The starting design is a 77-residue minibinder that lays its first strand alongside a strand of its target, 8-oxo-dGTP diphosphatase, with its first helix and several loops resting nearby.

Target sequence: MTHPVQLSAVLLVDRDGALLLQLRDEHAPNYPNIWGLPGGHVEPGETPEQAAPRELLEETALRPDEPLRLFETQHLPEHNLVKHYFYGPTSAVQDDVVVGEGAAIVFVAAGEVFDGRTFTPGTRQTLERFLASPQYAALAARS

Starting design: RDYDLKYLQADILPLAKSEDDDKEIGIISISPEDLNYTAEEAKELFRKYNSDFFDTGDFDVEAEKDGDTISFYIERV

Folding the sequences together gives this model.
Amino acid sequence: MTHPVQLSAVLLVDRDGALLLQLRDEHAPNYPNIWGLPGGHVEPGETPEQAAPRELLEETALRPDEPLRLFETQHLPEHNLVKHYFYGPTSAVQDDVVVGEGAAIVFVAAGEVFDGRTFTPGTRQTLERFLASPQYAALAARS
Amino acid sequence: RDYDLKYLQADILPLAKSEDDDKEIGIISISPEDLNYTAEEAKELFRKYNSDFFDTGDFDVEAEKDGDTISFYIERV
Repeated sequence: MTHPVQLSAVLLVDRDGALLLQLRDEHAPNYPNIWGLPGGHVEPGETPEQAAPRELLEETALRPDEPLRLFETQHLPEHNLVKHYFYGPTSAVQDDVVVGEGAAIVFVAAGEVFDGRTFTPGTRQTLERFLASPQYAALAARS
Repeated sequence: RDYDLKYLQADILPLAKSEDDDKEIGIISISPEDLNYTAEEAKELFRKYNSDFFDTGDFDVEAEKDGDTISFYIERV
């Protein structure tokens, strides 16, 4: 395959520095507790930058407080994927989240992100890079 | 055989269009099937394949290797 699947995902940071994580509904059998970020496919005629806020709104009913910025483009050739990770702040709280059928979508404190969670391909590595980044530190300091 | 790092050229332009003052403007990462470069070798090839971008003098790159992943941290000079 000469054209990998393009995905956009959102690293949404709340006023306390917590990240919005999504427990995936069953797209494949026997994957309970597989976590990811809000996101999805980049559609025809759409850029990854346009897809990120669209998927966020569709899956969570949330809007970022500012235009989302690109953090990382991650190539996973063994999965035939390219994932574009965008980030930004939100003033939303947990009660503002509208969870789609069969999925959990929760703000998780930075120190708890990895506790007991298995992530979709590539997501853990990007989360580790983001939580150590000056971009995250700047958002977390805005409280 | 090693992943051809030229395929990453298209990813630089979206980062370079940032109007922010931030020094670190973004990351391009790759977890290929076969990766035999050290981080330093990958950095040198990445710069070579993107010389039009880096020869401007406005940007620099650092590379890290962690297991099967190389991450290129793109910086504004």

All structures and binding outcomes here are computed; none has been measured.

Binder Ile27, Ser29 and Ser31 make backbone hydrogen bonds with target Phe71, Thr73 and His75. From the binder's helix, Asp11 reaches target Thr73 and His75, and Leu15 rests on target Leu70. The binder's loops meet target Arg69, His75, Pro77, Glu78 and Pro134. Every change below is in the binder, and each mutant is built from and compared with the incumbent, the best design so far.

## Mutant 1

What happens when Glu24→Arg, in a loop, is combined with Ile30→Pro and Ser31→Glu in the first strand?

Prediction: A much weaker binder is expected, and it cannot be placed reliably on the target. The original residues touch target Pro134, His75 and Pro77. Proline lacks an amide hydrogen and tends to distort strands, so it may disrupt the pairing, though its effect is not isolated.

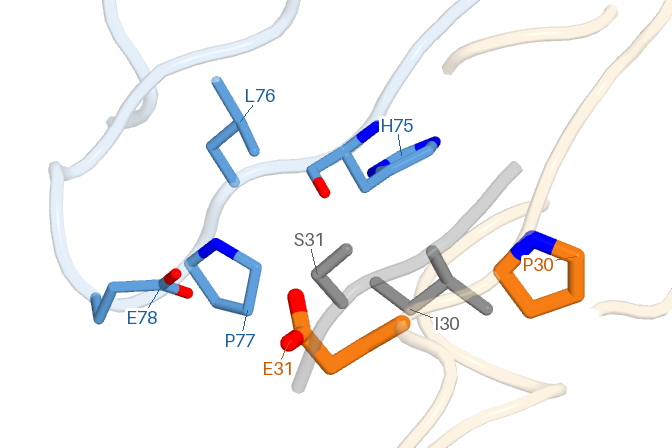
Ser31→Glu and Ile30→Pro near target His75 and Pro77, with old side chains gray, new ones orange and target residues blue. In every panel, a dashed line is a polar contact in that particular model; a bond that most other predictions lack is treated as absent in the text.

## Mutant 2

How does Ser29→Glu, midway along the first strand, fare?

Prediction: This is expected to be a far weaker binder, with no dependable pose. Serine donates a hydrogen bond to target Glu72. A longer, negative side chain would probably crowd and repel that partner.

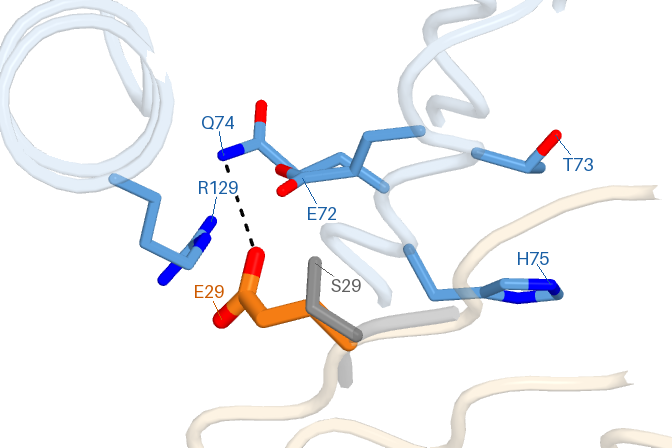
Ser29→Glu beside target Glu72 and Arg129.

## Mutant 3

What follows from Ile27→Trp and Ser29→Tyr in the strand, with Glu33→Leu in the next loop?

Prediction: Modelled binding is much weaker, and the binder's position is uncertain. In the incumbent, Ile27 fits against target Phe71, Glu72 and Arg129, Ser29 bonds to target Glu72, and Glu33 touches target Glu78. Two large rings may overfill the space along the paired strands.

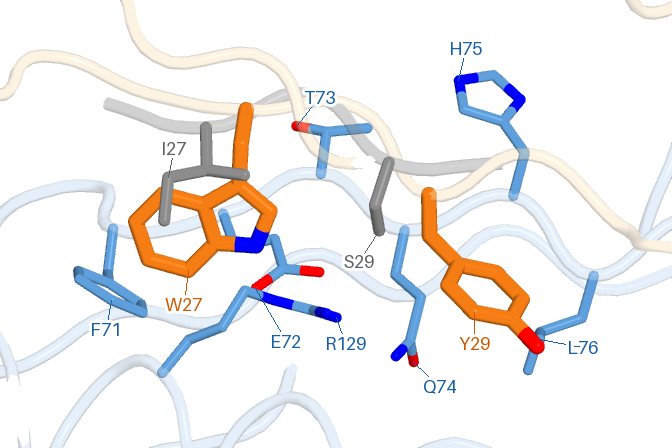
Ile27→Trp and Ser29→Tyr, laid onto the earlier design's pose, near target Phe71, Glu72 and Arg129.

## Mutant 4

Does the loop change Glu19→Ser matter?

Prediction: The mutant is expected to be a stronger binder and becomes the incumbent. Glu19 has no lasting contact, and serine only grazes target Arg69. Next door, however, binder Ser18 now rests on target Leu70 and hydrogen-bonds to its backbone, suggesting that the end of the helix settles closer.

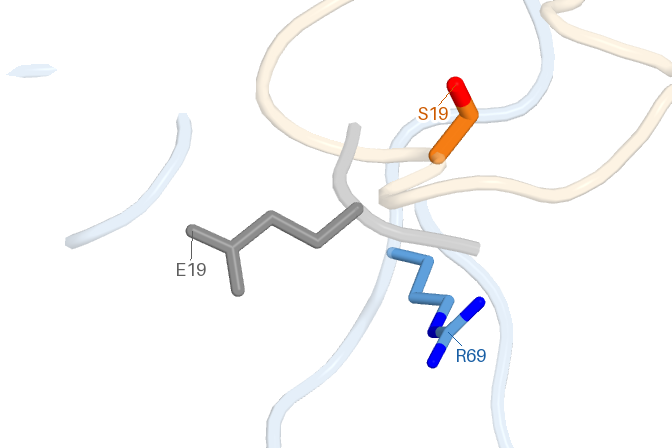
Glu19→Ser near target Arg69, with the old binder laid onto the new pose.

## Mutant 5

What does Asp22→Thr do in the same loop?

Prediction: An equally strong binder is expected, more or less, so Asp22 stays. Threonine gives up a salt bridge with target Arg69. That bridge may be dispensable because binder Asp20 also pairs with this arginine.

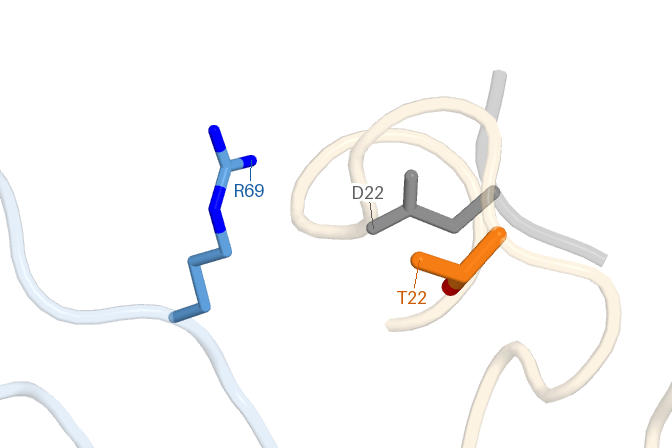
Asp22→Thr near target Arg69.

## Mutant 6

How do the loop changes Leu8→Arg and Glu33→Lys combine with Ile30→Val in the strand?

Prediction: Together they are expected to make a much weaker binder. Position 8 leaves target His75, the shorter valine misses target Pro77, and binder Asp11 loses target Thr73 and His75. Binder Tyr7 gains a contact with that histidine, and Lys33 removes a like-charge pairing with target Glu78, but these apparently cannot compensate.

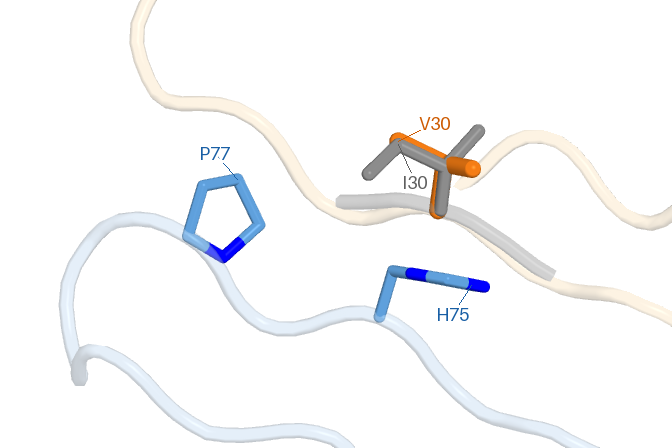
Ile30→Val beside target His75 and Pro77.

## Mutant 7

What is the effect of Pro32→Ala, just past the first strand?

Prediction: A stronger binder is expected, and Ala32 is carried forward. Proline only brushes target Pro77 and Glu78, whereas alanine sits against Pro77. Removing the ring's constraint on the backbone plausibly lets the loop fit more snugly.

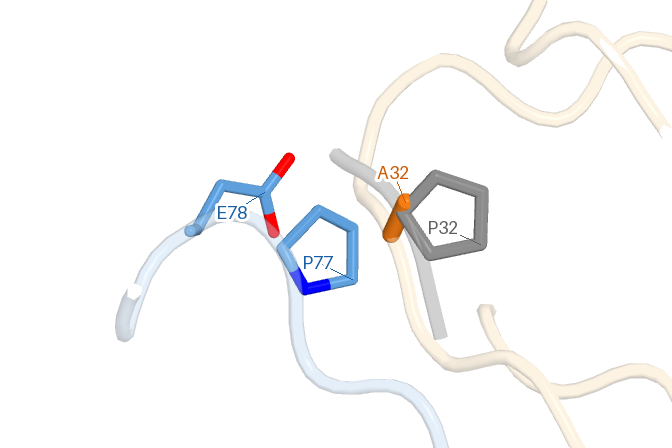
Pro32→Ala beside target Pro77 and Glu78.

## Mutant 8

What comes of Ser18→Val at the helix end, with Asp20→Glu and Asp34→Asn in loops?

Prediction: The computed result is a far weaker binder with no trustworthy placement. Valine lacks the hydroxyl that Ser18 offers the backbone of target Leu70, and glutamate may misalign the salt bridge to target Arg69. Asp34 has no persistent contact, but the three effects cannot be separated.

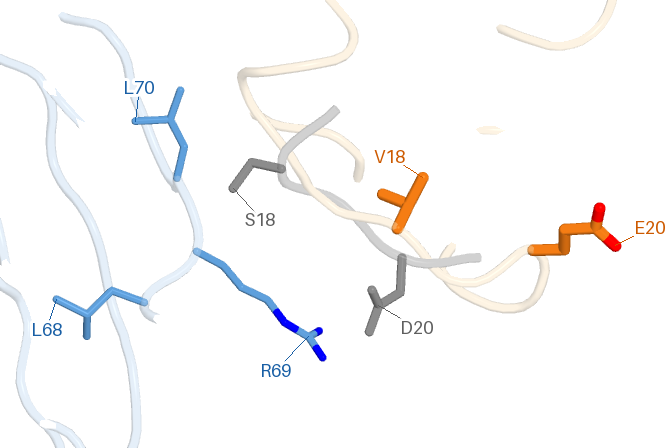
Ser18→Val and Asp20→Glu, laid onto the earlier design's pose, near target Arg69 and Leu70.

## Mutant 9

How does the loop change Glu24→Leu fare alone?

Prediction: It is expected to give a much weaker binder, and no clear pose emerges. Glu24 lies against target Pro134, a surface that leucine could reasonably suit, so the contacts do not explain this result.

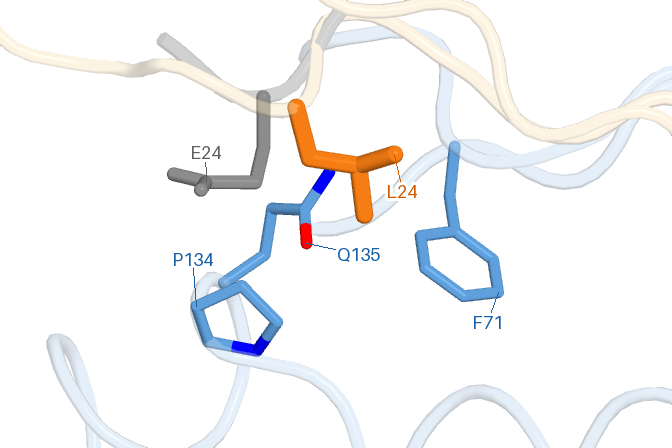
Glu24→Leu, laid onto the earlier design's pose, near target Pro134 and Gln135.

## Mutant 10

What about Tyr3→Ile, near the binder's amino terminus?

Prediction: Predicted binding is far weaker, with the complex poorly defined. Tyr3 leans on target Pro77. Aromatic rings stack well on proline, and branched isoleucine may be a poor substitute for that flat face.

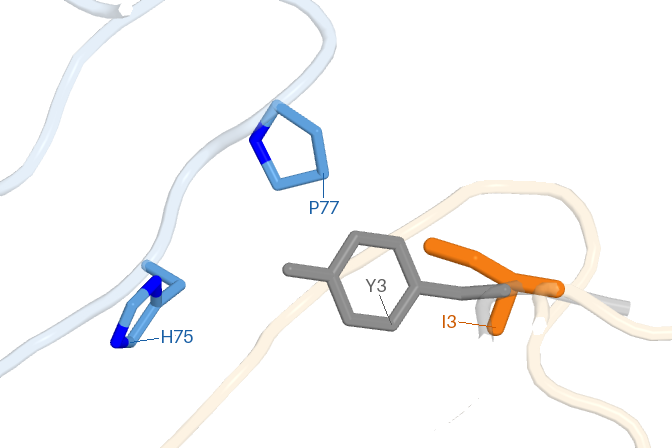
Tyr3→Ile, laid onto the earlier design's pose, near target His75 and Pro77.

## Mutant 11

What results from Pro14→Arg in the helix, Glu24→Leu in the loop and Ile25→Val in the strand?

Prediction: This is expected to be a stronger binder, and all three changes enter the incumbent. Where proline skims target Leu70, Arg14 lies against it and forms a salt bridge with target Glu49. Leu24 keeps target Pro134 and adds packing and a backbone hydrogen bond to target Gln135, while position 25 stays marginal.

These gains seem to outweigh lost contacts from binder Tyr7, Asp22 and Ile30 to target Met1, Arg69 and Pro77, respectively. Since Glu24→Leu fares badly alone, its effect evidently depends on its companions.

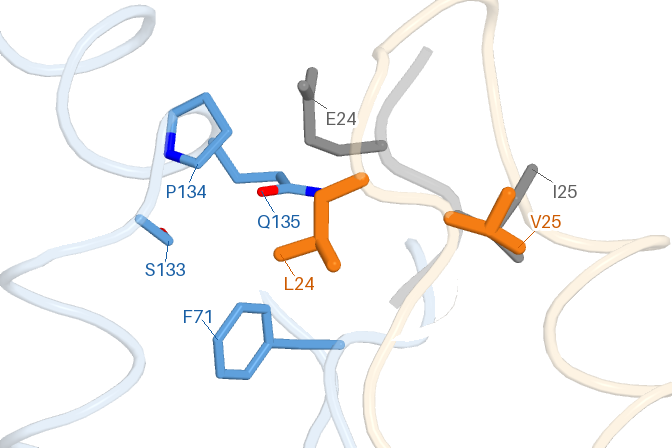
Glu24→Leu and Ile25→Val near target Phe71, Pro134 and Gln135.

## Mutant 12

How does the design respond to Leu8→Phe and Glu33→Gln in loops, plus Ile28→Met in the strand?

Prediction: A much weaker binder is expected. Phe8 loses leucine's contact with target His75, and Gln33 keeps its backbone bond to target Glu78 but no longer packs there. Position 28 remains peripheral. The lost packing is a possible cause.

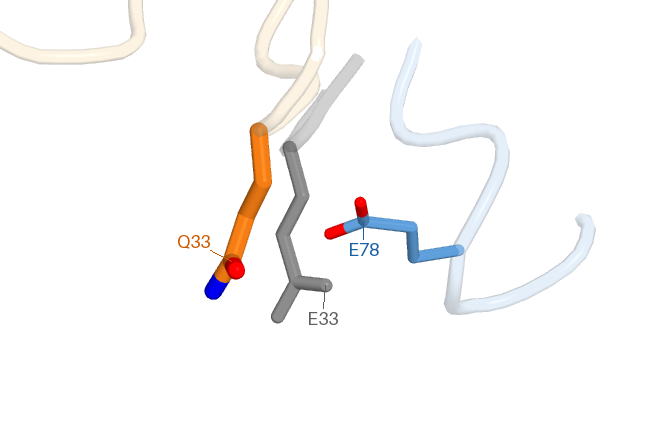
Glu33→Gln beside target Glu78.

## Mutant 13

What does Ser29→Arg do in the strand?

Prediction: The mutant is expected to be a far weaker binder. Arginine preserves the strand pairing and replaces serine's hydrogen bond to target Glu72 with a salt bridge, but it also approaches positive target Arg129. Binder Asp11 and Arg14 lose packing, so bulk and repulsion may be shifting the interface.

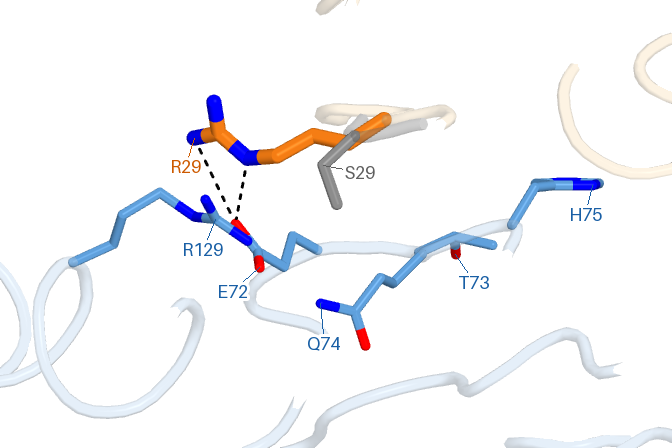
Ser29→Arg near target Glu72 and Arg129.

## Mutant 14

How does Arg14→Tyr in the helix compare?

Prediction: Much weaker binding is predicted. Tyrosine hydrogen-bonds to target Glu49 and touches target Leu70 and Phe86, yet the salt bridge disappears, as does binder Ser18's backbone bond to target Arg69. Positive charge seems more useful here than extra contact.

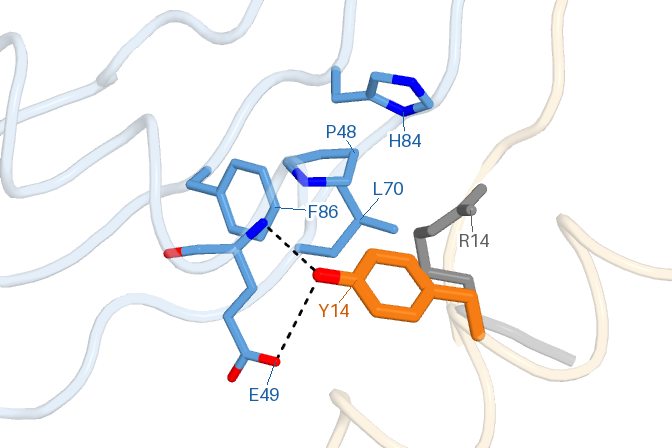
Arg14→Tyr among target Glu49, Leu70 and Phe86.

## Mutant 15

What happens with Ser18→Arg in the helix and Ile27→Asn and Ile28→Ala in the strand?

Prediction: The trio is expected to yield a far weaker binder. Arg18 abandons target Arg69 and Leu70 to pair with target Glu49, while binder Arg14 loses its packing. Asn27 retains the backbone pairing but stops covering target Phe71 and Arg129, and Ala28 makes little contact. Losses at either the helix or the strand could be responsible.

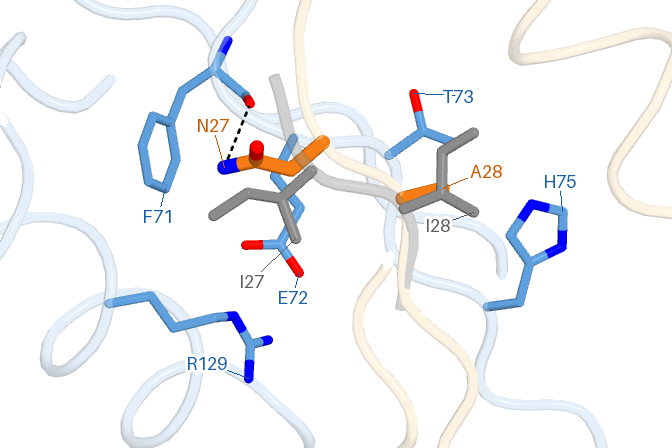
Ile27→Asn and Ile28→Ala near target Phe71, Thr73 and Arg129.

## Mutant 16

What follows from Tyr3→Trp and Ile27→Tyr, with Thr69→Leu in the binder's third strand?

Prediction: The modelled binder is much weaker. Tyr27 keeps isoleucine's partners and Leu69 reaches target Gln125, but binder positions 3 and 32 both lose target Pro77. Binder Ser71 also loses its hydrogen bond to target Arg129. The larger side chains may tilt the binder away from these contacts.

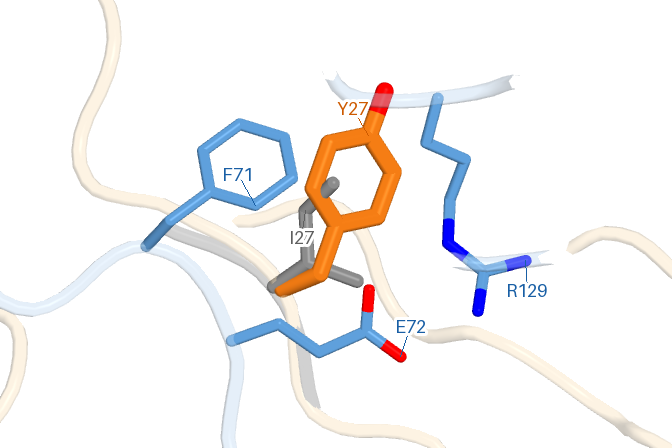
Ile27→Tyr beside target Phe71, Glu72 and Arg129.

## Mutant 17

How do Leu8→Val and Asp22→Gly in loops fare alongside Leu15→Phe in the helix?

Prediction: A far weaker binder is expected. Val8 still meets target His75, and Gly22 sheds only glancing contacts. Phe15 spreads from target Leu70 onto Phe71 and Glu72, while binder Ser18 loses contacts with target Arg69 and Leu70. The ring may prop the helix away, or glycine may loosen the loop.

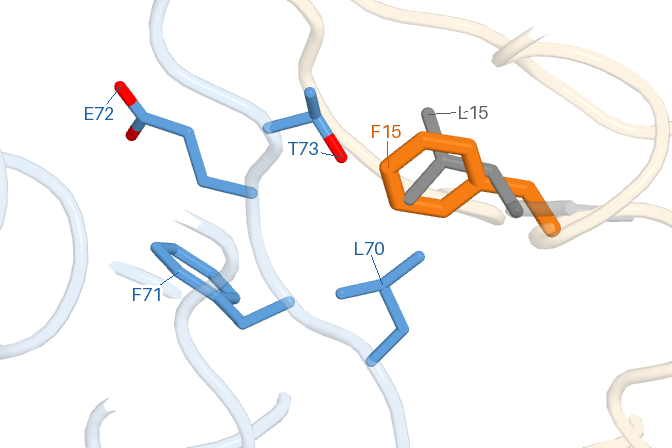
Leu15→Phe beside target Leu70, Phe71 and Glu72.

## Mutant 18

What do Asp11→Ser and Arg14→Glu in the helix do together with Ser31→Pro in the strand?

Prediction: They are expected to produce a much weaker binder. Ser11 hardly reaches target Thr73 and His75, and Glu14 cannot form the salt bridge with target Glu49. Pro31 touches target Pro77 but forfeits the backbone bond to target His75, and the following loop loses contacts too. Any of these could contribute.

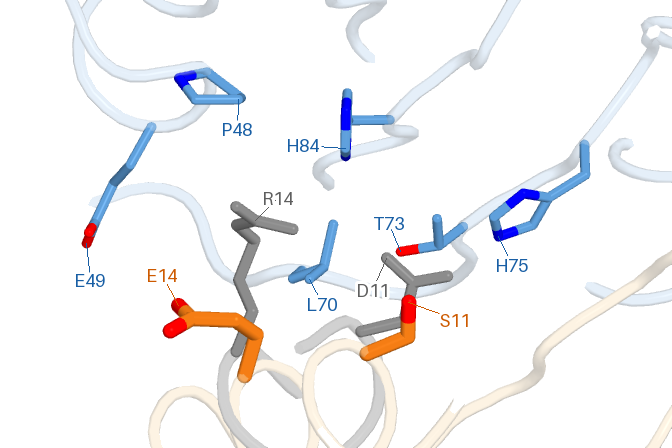
Arg14→Glu and Asp11→Ser near target Glu49, Leu70, Thr73 and His75.

## Mutant 19

What is the effect of Ser29→Thr in the strand?

Prediction: It is expected to be about as strong a binder as the incumbent, which is retained. Threonine keeps the strand pairing and the hydrogen bond to target Glu72. Added packing there may offset the lost bond from binder Ser71 to target Arg129.

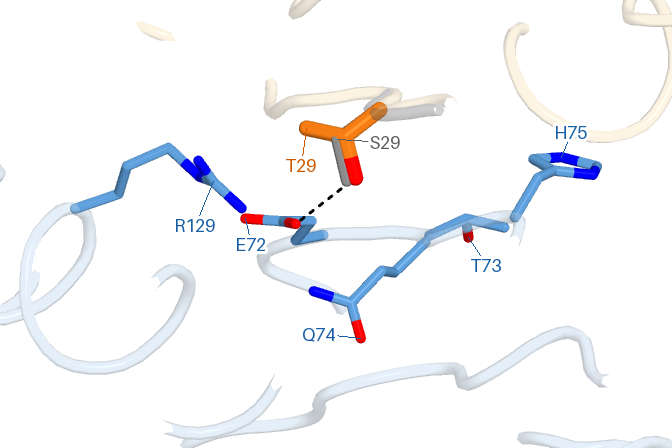
Ser29→Thr beside target Glu72 and Arg129.

## The best design

Mutant 11 is the best overall and is expected to be a far stronger binder than the start. It carries Pro14→Arg, Glu19→Ser, Glu24→Leu, Ile25→Val and Pro32→Ala, and its interface is predicted with confidence.

Final design: RDYDLKYLQADILRLAKSSDDDKLVGIISISAEDLNYTAEEAKELFRKYNSDFFDTGDFDVEAEKDGDTISFYIERV

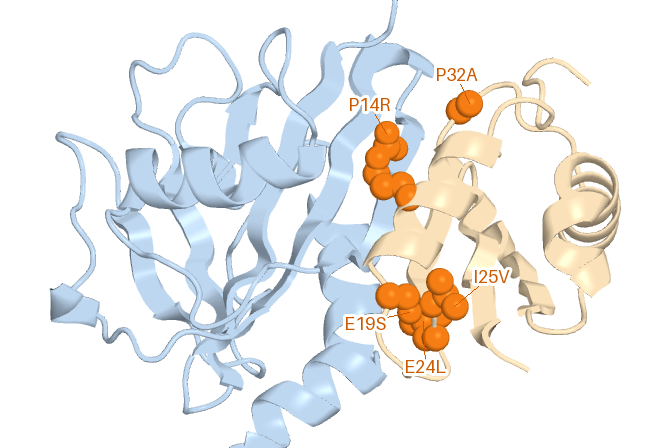
The final complex, with the target pale blue, the binder pale orange and side chains that differ from the start as orange spheres.

## What this target wants

The predictions favor a binder strand paired through positions 27, 29 and 31 with target Phe71, Thr73 and His75. Position 29 appears to need a small hydroxyl side chain, serine or threonine, for target Glu72. Isoleucine suits position 27, although its alternatives appear only alongside other changes.

Around the helix, they favor Arg14 opposite target Glu49, Asp11 at target His75, Leu15 and Ser18 on target Leu70, and Asp20 at target Arg69. In the loops, they favor Tyr3 and a small Ala32 against target Pro77, Leu8 on target His75, and serine over glutamate at 19. Leu24 is supported only in company with Arg14 and Val25.

The predictions argue against long, charged side chains at 29, isoleucine at 3 and giving up the positive charge at 14. Combined changes also caution against proline or large rings in the pairing strand, and against replacing Ser18. A new contact seems of little use when it displaces the ones that seat the helix and strand.